# Shaping a minibinder for flowering-promoting factor 1-like protein 1

The target was flowering-promoting factor 1-like protein 1, from flowering plants (Mesangiospermae). The sequence used may represent a single domain.

Target sequence: MSVWVFNSNGVITTQNASKRKALVHLPTGQVVSSYSSLEQILRELGWERYYEGESDLYQFHKHSSIDLISLPRDFSRFSSVYMYDIVIKNPNIFHVRDV

Starting 82-residue minibinder: GDEEIKKLATIVAMSRMLRIAKLMEEAGASKEEIKEAAKTYPKMMKADIKVDIALGKLELLRKEVAKLDVPKVEKAYNELLQ

Computed backbone of the complex, before any changes:
């Protein structure tokens, strides 16, 4: 799964003007390339998987926080709002950029 | 109870969407792009509320909402959806 550019359909195209976004992990400078690598980063930040939720969601929570991260398992449903949600819930850790 | 968690979690989610909208605007997103995000966010909110209920996060939610000007948050959120 590539995370270089994701539109509403997760495919890079030259004609999808200004919809191409990437989630960057600031401490390493790396683009988050998969849900697996995102999960590893989130666990280091204190997030834990929440397994008892909806089967079509990939969810994380923190014990000492009201914050939840809920991502669509179907990557074709992924959009930039989920990236910005990750940014606000992890101050100074992630950044959303155009690619 | 569950109804109080739902009410408070909804308010918190509105506040979060306002913060997201500000980040999107600062990044050069169009008004239409921000409005689309605001229409998508209720699905995320619903999933979050279910988990908040299951985990019993009432006291954490009360503390967070106490920091907010609720009428102002609700007004700004509704304006975002216009």
């Amino acid at each position: 799964m590539s995370v270089w550019v994701f539109n509403s359909n997760g495919v890079i195209t030259t004609q999808n003007a200004s919809k191409r976004k990437a989630l960057v992990h600031l401490p390493t400078g790396q683009v988050v390339s998969s849900y697996s690598s995102l999960e590893q980063i989130l666990r280091e930040l204190g997030w834990e998987r929440y397994y008892e939720g909806e089967s079509d969601l990939y969810q994380f929570h923190k014990h000492s926080s009201i914050d939840l991260i809920s991502l669509p398992r179907d990557f074709s449903r992924f959009s930039s709002v989920y990236m910005y949600d990750i940014v606000i819930k992890n101050p100074n850790i992630f950044h959303v950029r155009d690619v | 109870g569950d109804e109080e968690i739902k009410k408070l979690a909804t308010i918190v989610a509105m506040s979060r969407m306002l913060r997201i909208a500000k980040l999107m605007e600062e990044a050069g997103a169009s008004k239409e792009e921000i409005k689309e995000a605001a229409k998508t966010y209720p699905k995320m909110m619903k999933a979050d509320i279910k988990v908040d209920i299951a985990l019993g996060k009432l006291e954490l939610l009360r503390k967070e909402v106490a920091k907010l000007d609720v009428p102002k948050v609700e007004k700004a959120y509704n304006e975002l959806l216009q």

The site on the target included a helical face running from V81 to K89, a loop from K62 to D67, and strands carrying Y50, L68 and S70, with the acidic E52 and E54 nearby. Below, target residues are always labelled as such, and all others belong to the binder.

Each step made one or two replacements in the best design so far, called the reference. All structures and changes in binding were predicted by computation, and none was measured.

## The target's helical face

Step 1, M24L in binder helix 1, was predicted to diminish binding. Both side chains lay against target Y84, so the contacts did not explain the loss, although flexible methionine may fit that ring better than branched leucine. M24 was kept.

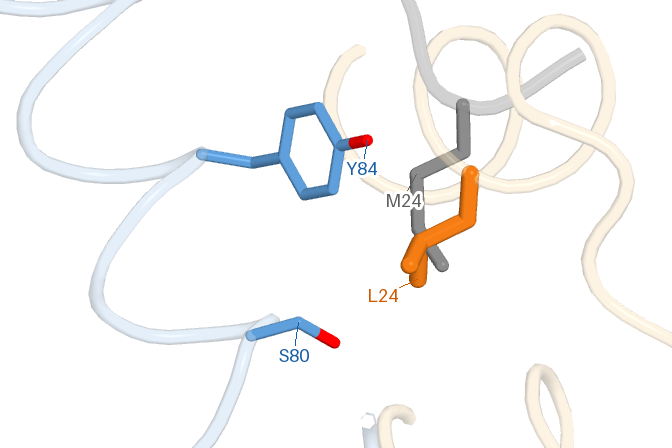
M24L near target S80 and Y84, with the old side chain in gray, the new one in orange and target residues in blue. In every panel, a dashed line is a polar contact in that particular model; the text follows the consensus of the predictions, so the two can differ.

Step 2, T40M in helix 2, left predicted binding about the same. Threonine had rested on target V81, whereas methionine reached target S79, apparently an even trade. The starting design remained the reference.

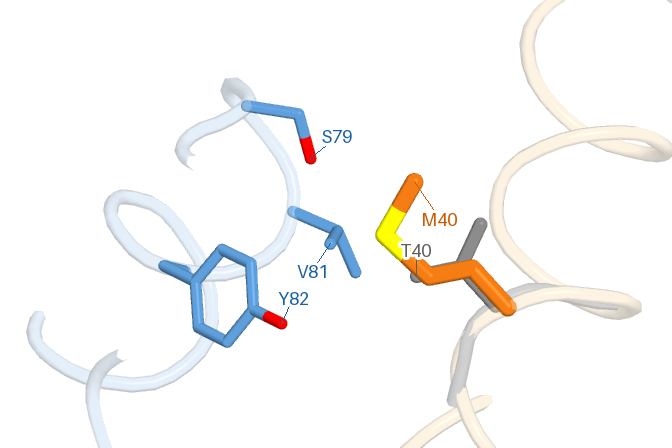
T40M with target S79, V81 and Y82.

## The target's loops and strands

In step 3, D52Y in helix 2 was predicted to boost binding. Aspartate had only grazed target I66 and L68. Tyrosine packed against both and formed a hydrogen bond to the backbone of target I66. An aromatic ring with a polar tip probably suited these hydrophobic residues better than a short, charged side chain. The gain came despite the loss of a salt bridge between D48 and target K89, and D52Y was carried forward.

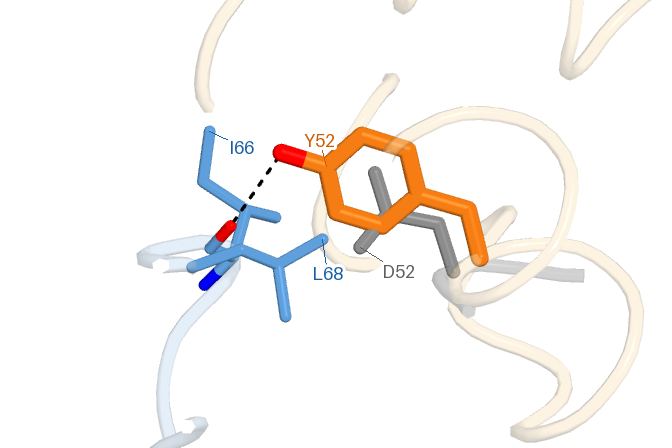
D52Y beside target I66 and L68.

Step 4 combined A54R and L55D in helix 2 and gave a better predicted binder. Alanine had scarcely reached target Y50, while the longer arginine lay against target E52. Leucine had contacted target Y50 and H61; aspartate gave up the histidine but kept the tyrosine contact and added a hydrogen bond to it. Either the positive charge near an acidic loop or the new bond could have helped, and this step did not separate them. Both replacements joined the reference.

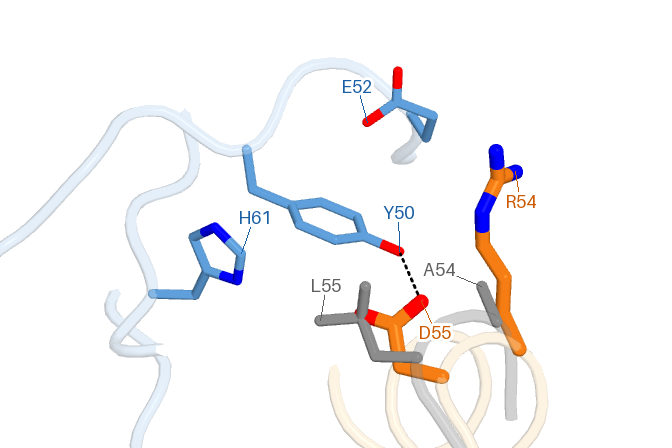
A54R and L55D with target Y50, E52 and H61.

Step 5 paired R54D with N78K in helix 4, producing a poorer predicted binder. Residue 54 left target E52 and hydrogen-bonded to target Y50, while D55 switched its bond from that tyrosine to target H61. K50 also lost its salt bridge to target E54. Another negative charge beside this acidic loop may have upset the arrangement. Residue 78 had no lasting target contact in either form, though an indirect effect could not be excluded.

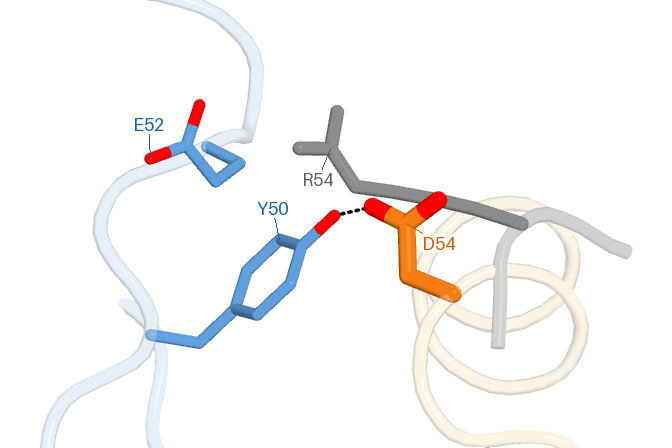
R54D near target Y50 and E52.

With R54K in step 6, predicted binding was essentially unchanged. Lysine preserved the contact with target E52 and formed a salt bridge to it. Exposed ion pairs often add little because water already stabilizes both charges, which may have applied here. The reference kept R54.

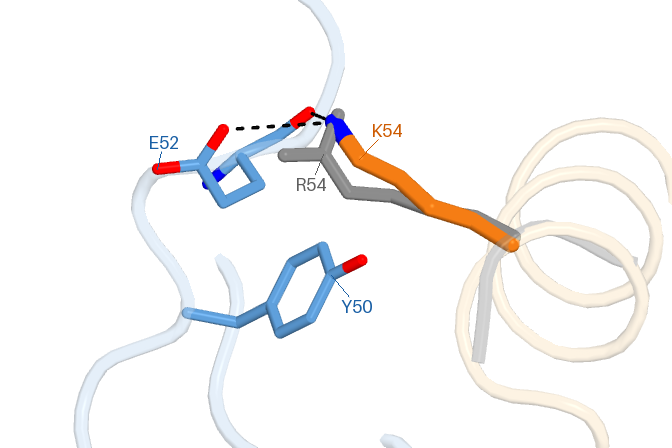
R54K near target Y50 and E52.

## Binder helices 1 and 2

Step 7, M17F in helix 1, made no appreciable difference to predicted binding. Neither side chain engaged the target consistently, and the few contacts gained elsewhere brought no advantage. M17 stayed.

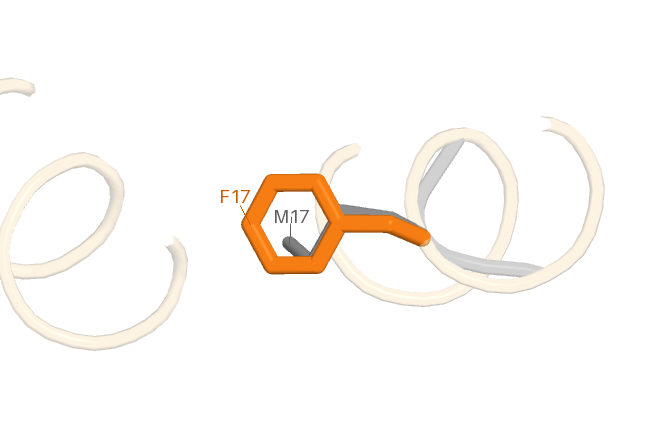
M17F, with no target residue close enough to be drawn.

In step 8, M24F in helix 1 and E33W in helix 2 were together predicted to diminish binding greatly. Phenylalanine kept the contact with target Y84 and added target S80 and V81. Glutamate had brushed target K19, whereas tryptophan found no stable partner. The contacts did not account for so large a loss. A rigid ring may have fitted poorly at position 24, as leucine seemed to, but E33W could also have been responsible.

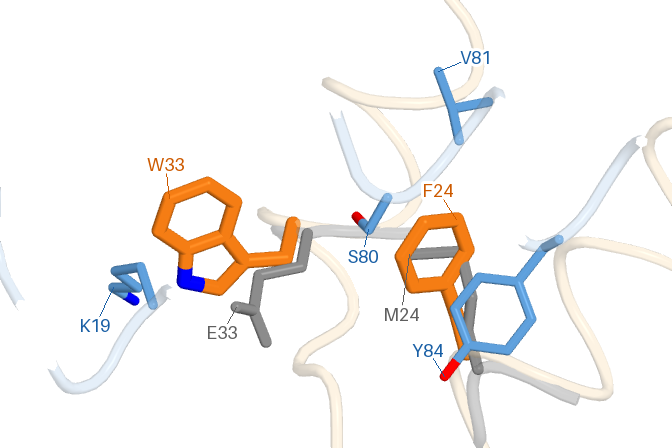
M24F and E33W with target K19, S80, V81 and Y84.

## Around the turn between binder helices 2 and 3

Step 9, V51L with R54S, yielded a poorer predicted binder. Leucine touched target Y50 and L68 just as valine had, while serine lost target E52 and only skimmed target Y50. Nearby, D55 lost both its packing and its hydrogen bond with target Y50, and D48 lost its bond to target S70. Either extra bulk at 51 or the shorter side chain at 54 may have shifted these neighbors.

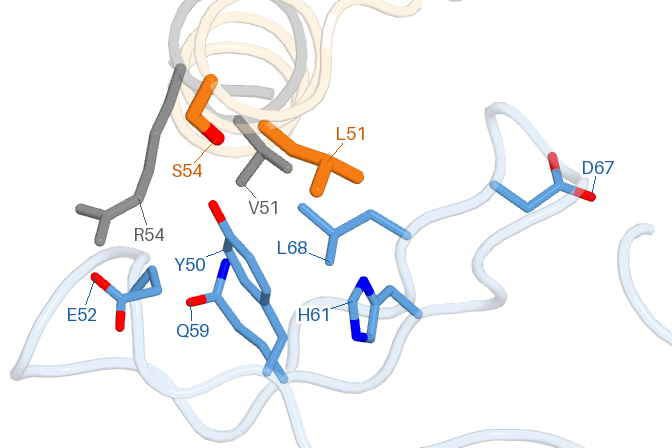
V51L and R54S among target Y50, E52, Q59, H61, D67 and L68.

Step 10 combined Y52F with K57E in helix 3, and predicted binding fell sharply. Phenylalanine still lay against target I66 but lacked the hydroxyl needed to bond to its backbone. Lysine had donated hydrogen bonds to the backbone of target H63 and S65; glutamate, whose carboxylate cannot do so, made no persistent contact. Releasing both attachments to the same loop plausibly caused the loss, although their shares were unknown.

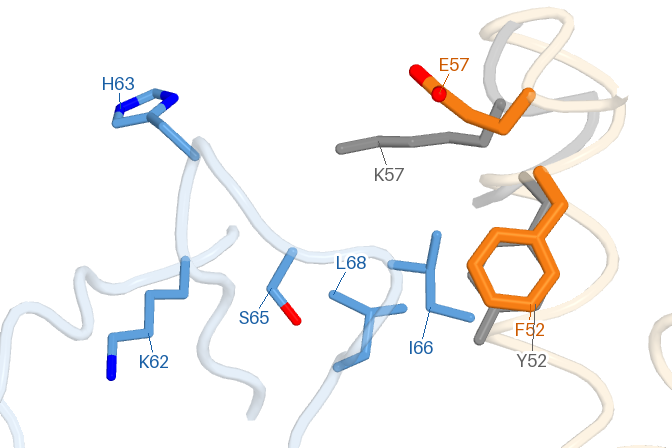
Y52F and K57E with target K62, H63, S65, I66 and L68.

G56N, made in the binder's turn in step 11, was neutral for predicted binding. Neither glycine nor asparagine held any contact with the target. R54 gained a hydrogen bond to the backbone of target E52, without evident benefit, and G56 was retained.

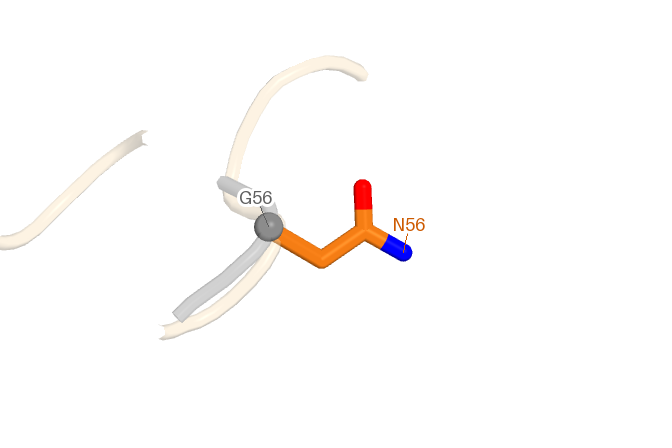
G56N, with no target residue near enough to be shown.

Step 12, R54N with K57L, gave a predicted binder about equal to the reference. Asparagine exchanged the contact with target E52 for a hydrogen bond to target Y50. Leucine lost lysine's backbone bonds and hardly reached target S65, and D48 lost its bond to target S70. The replacements may have offset each other, or K57 may have mattered little while Y52 held the loop. Neither was adopted.

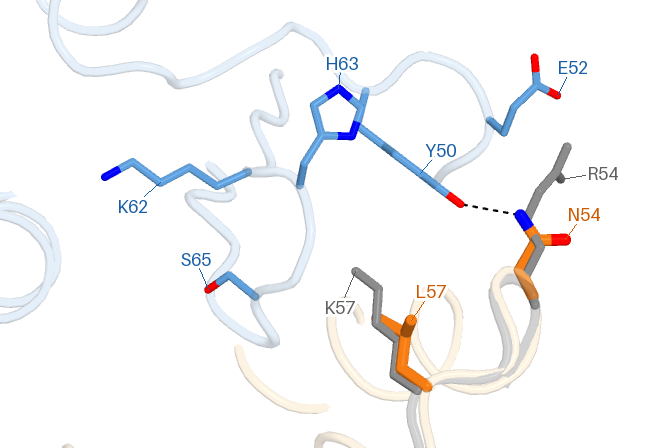
R54N and K57L with target Y50, E52, K62, H63 and S65.

## Between the target's loop and helix

In step 13, R16D in helix 1 had little effect on predicted binding. Arginine had formed a salt bridge with target D67 and packed against target I88 and K89, close to that lysine's positive charge. Aspartate kept only target I88 and sat near the negative target D85. Each thus faced a like charge, and arginine's repulsion may have cancelled much of its salt bridge's value.

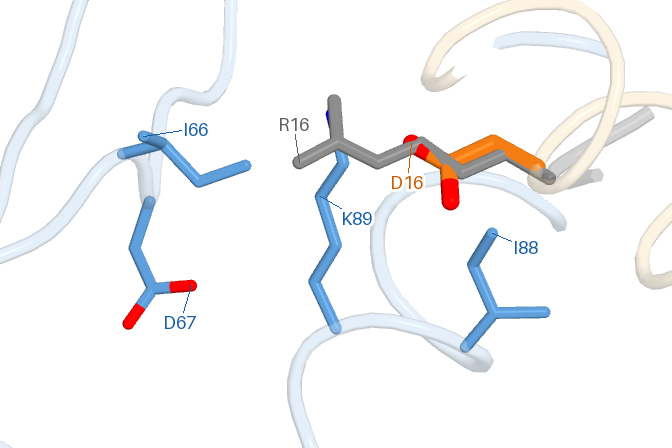
R16D with target I66, D67, I88 and K89.

Step 14 tried R16F, and predicted binding held level. Phenylalanine preserved the packing against target I88 and K89 while removing both the salt bridge and the repulsion, consistent with those two roughly balancing.

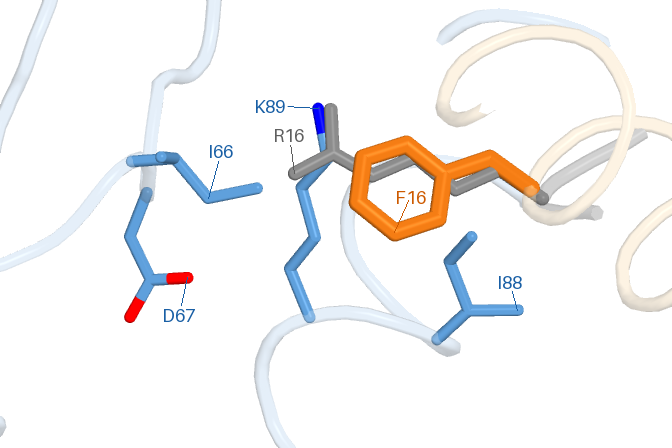
R16F beside target I66, D67, I88 and K89.

Step 15 joined R16Y to K50H in helix 2 and was predicted neither to boost nor to diminish binding. Tyrosine hydrogen-bonded to target D67 and lay against target D67, I88 and K89. Histidine replaced lysine's salt bridge to target E54 with a hydrogen bond. Neutral polar partners seemed adequate for both acidic residues, but the reference kept R16 and K50.

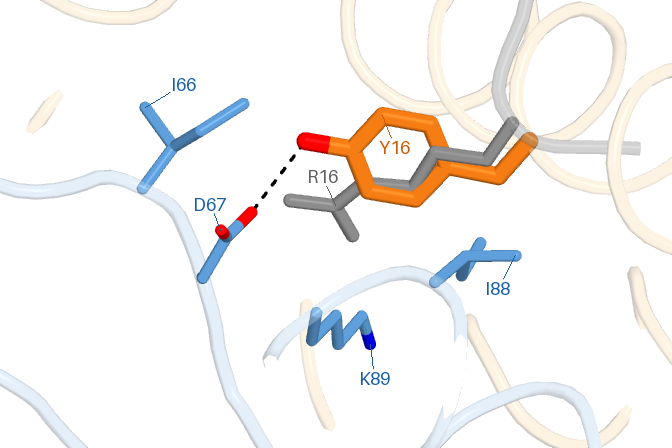
R16Y near target I66, D67, I88 and K89.

## Along binder helix 2

Step 16, E33L with M44V, was predicted to diminish binding. Position 33 lost only its faint contact with target K19. Methionine had spanned target V81, Y82 and D85, whereas valine reached only target Y82. The shorter reach at 44 was the likelier cause, though it was not tested alone.

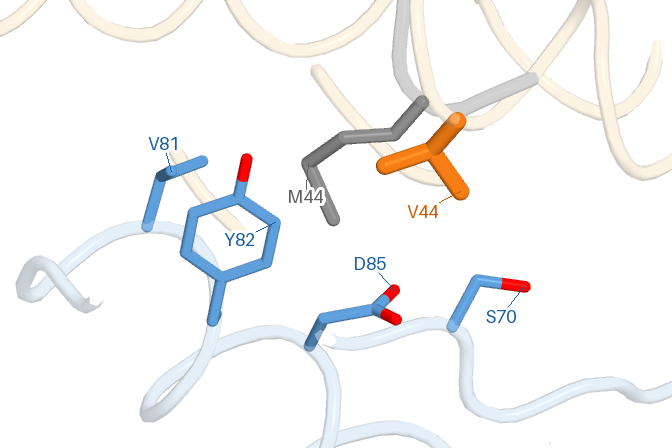
M44V with target S70, V81, Y82 and D85.

In step 17, D55W made a poorer predicted binder. Tryptophan lay against target Y50 and H61, much as the original leucine had, but lost aspartate's hydrogen bond to target Y50. This suggested that the bond was worth more here than a larger nonpolar surface. D55 was kept.

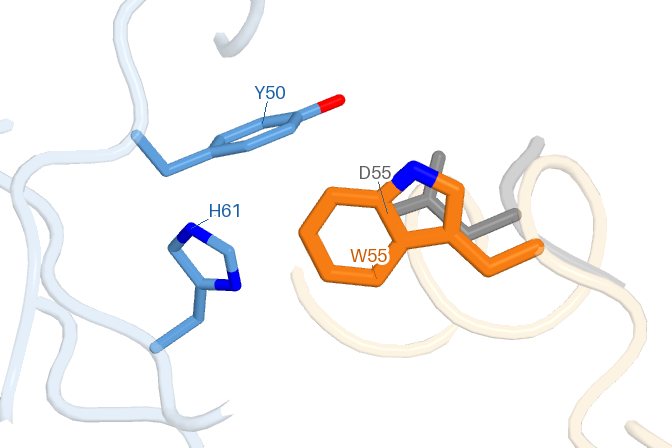
D55W beside target Y50 and H61.

## The whole interface

The best design was the reference established in step 4, carrying D52Y, A54R and L55D. It was a far better predicted binder than the starting design, and its interface was modelled with confidence.

Final sequence: GDEEIKKLATIVAMSRMLRIAKLMEEAGASKEEIKEAAKTYPKMMKADIKVYIRDGKLELLRKEVAKLDVPKVEKAYNELLQ

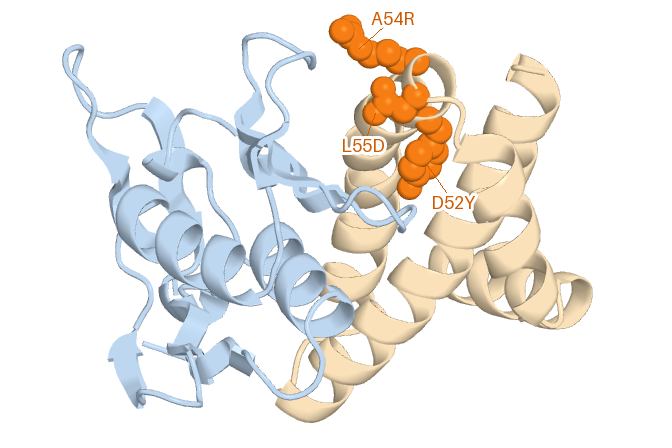
The final complex, with the target in pale blue, the binder in pale orange and the side chains that differ from the start as orange spheres.

At the target's loops and strands, the predictions favored side chains that both packed and formed hydrogen bonds: tyrosine at 52 against target I66, and aspartate at 55 against target Y50. Every step that broke the latter bond gave a poorer predicted binder. V51 and D48 covered target L68, while K57, L60, L61 and E64 lined the loop around target S65.

On the target's helical face, I20, L23 and A37 supplied nonpolar packing and Y41 bonded to target D85. The predictions favored keeping long, flexible methionines at 24 and, less certainly, at 44. Position 16 accepted positive, negative and aromatic side chains, and position 54 accepted lysine as readily as arginine.

The predictions argued against leucine at 24 and tryptophan at 55. On the weaker evidence of paired replacements, they also favored avoiding a ring at 24, a shorter side chain at 44, extra bulk at 51, loss of the hydroxyl at 52, and negative charge at 54 or 57.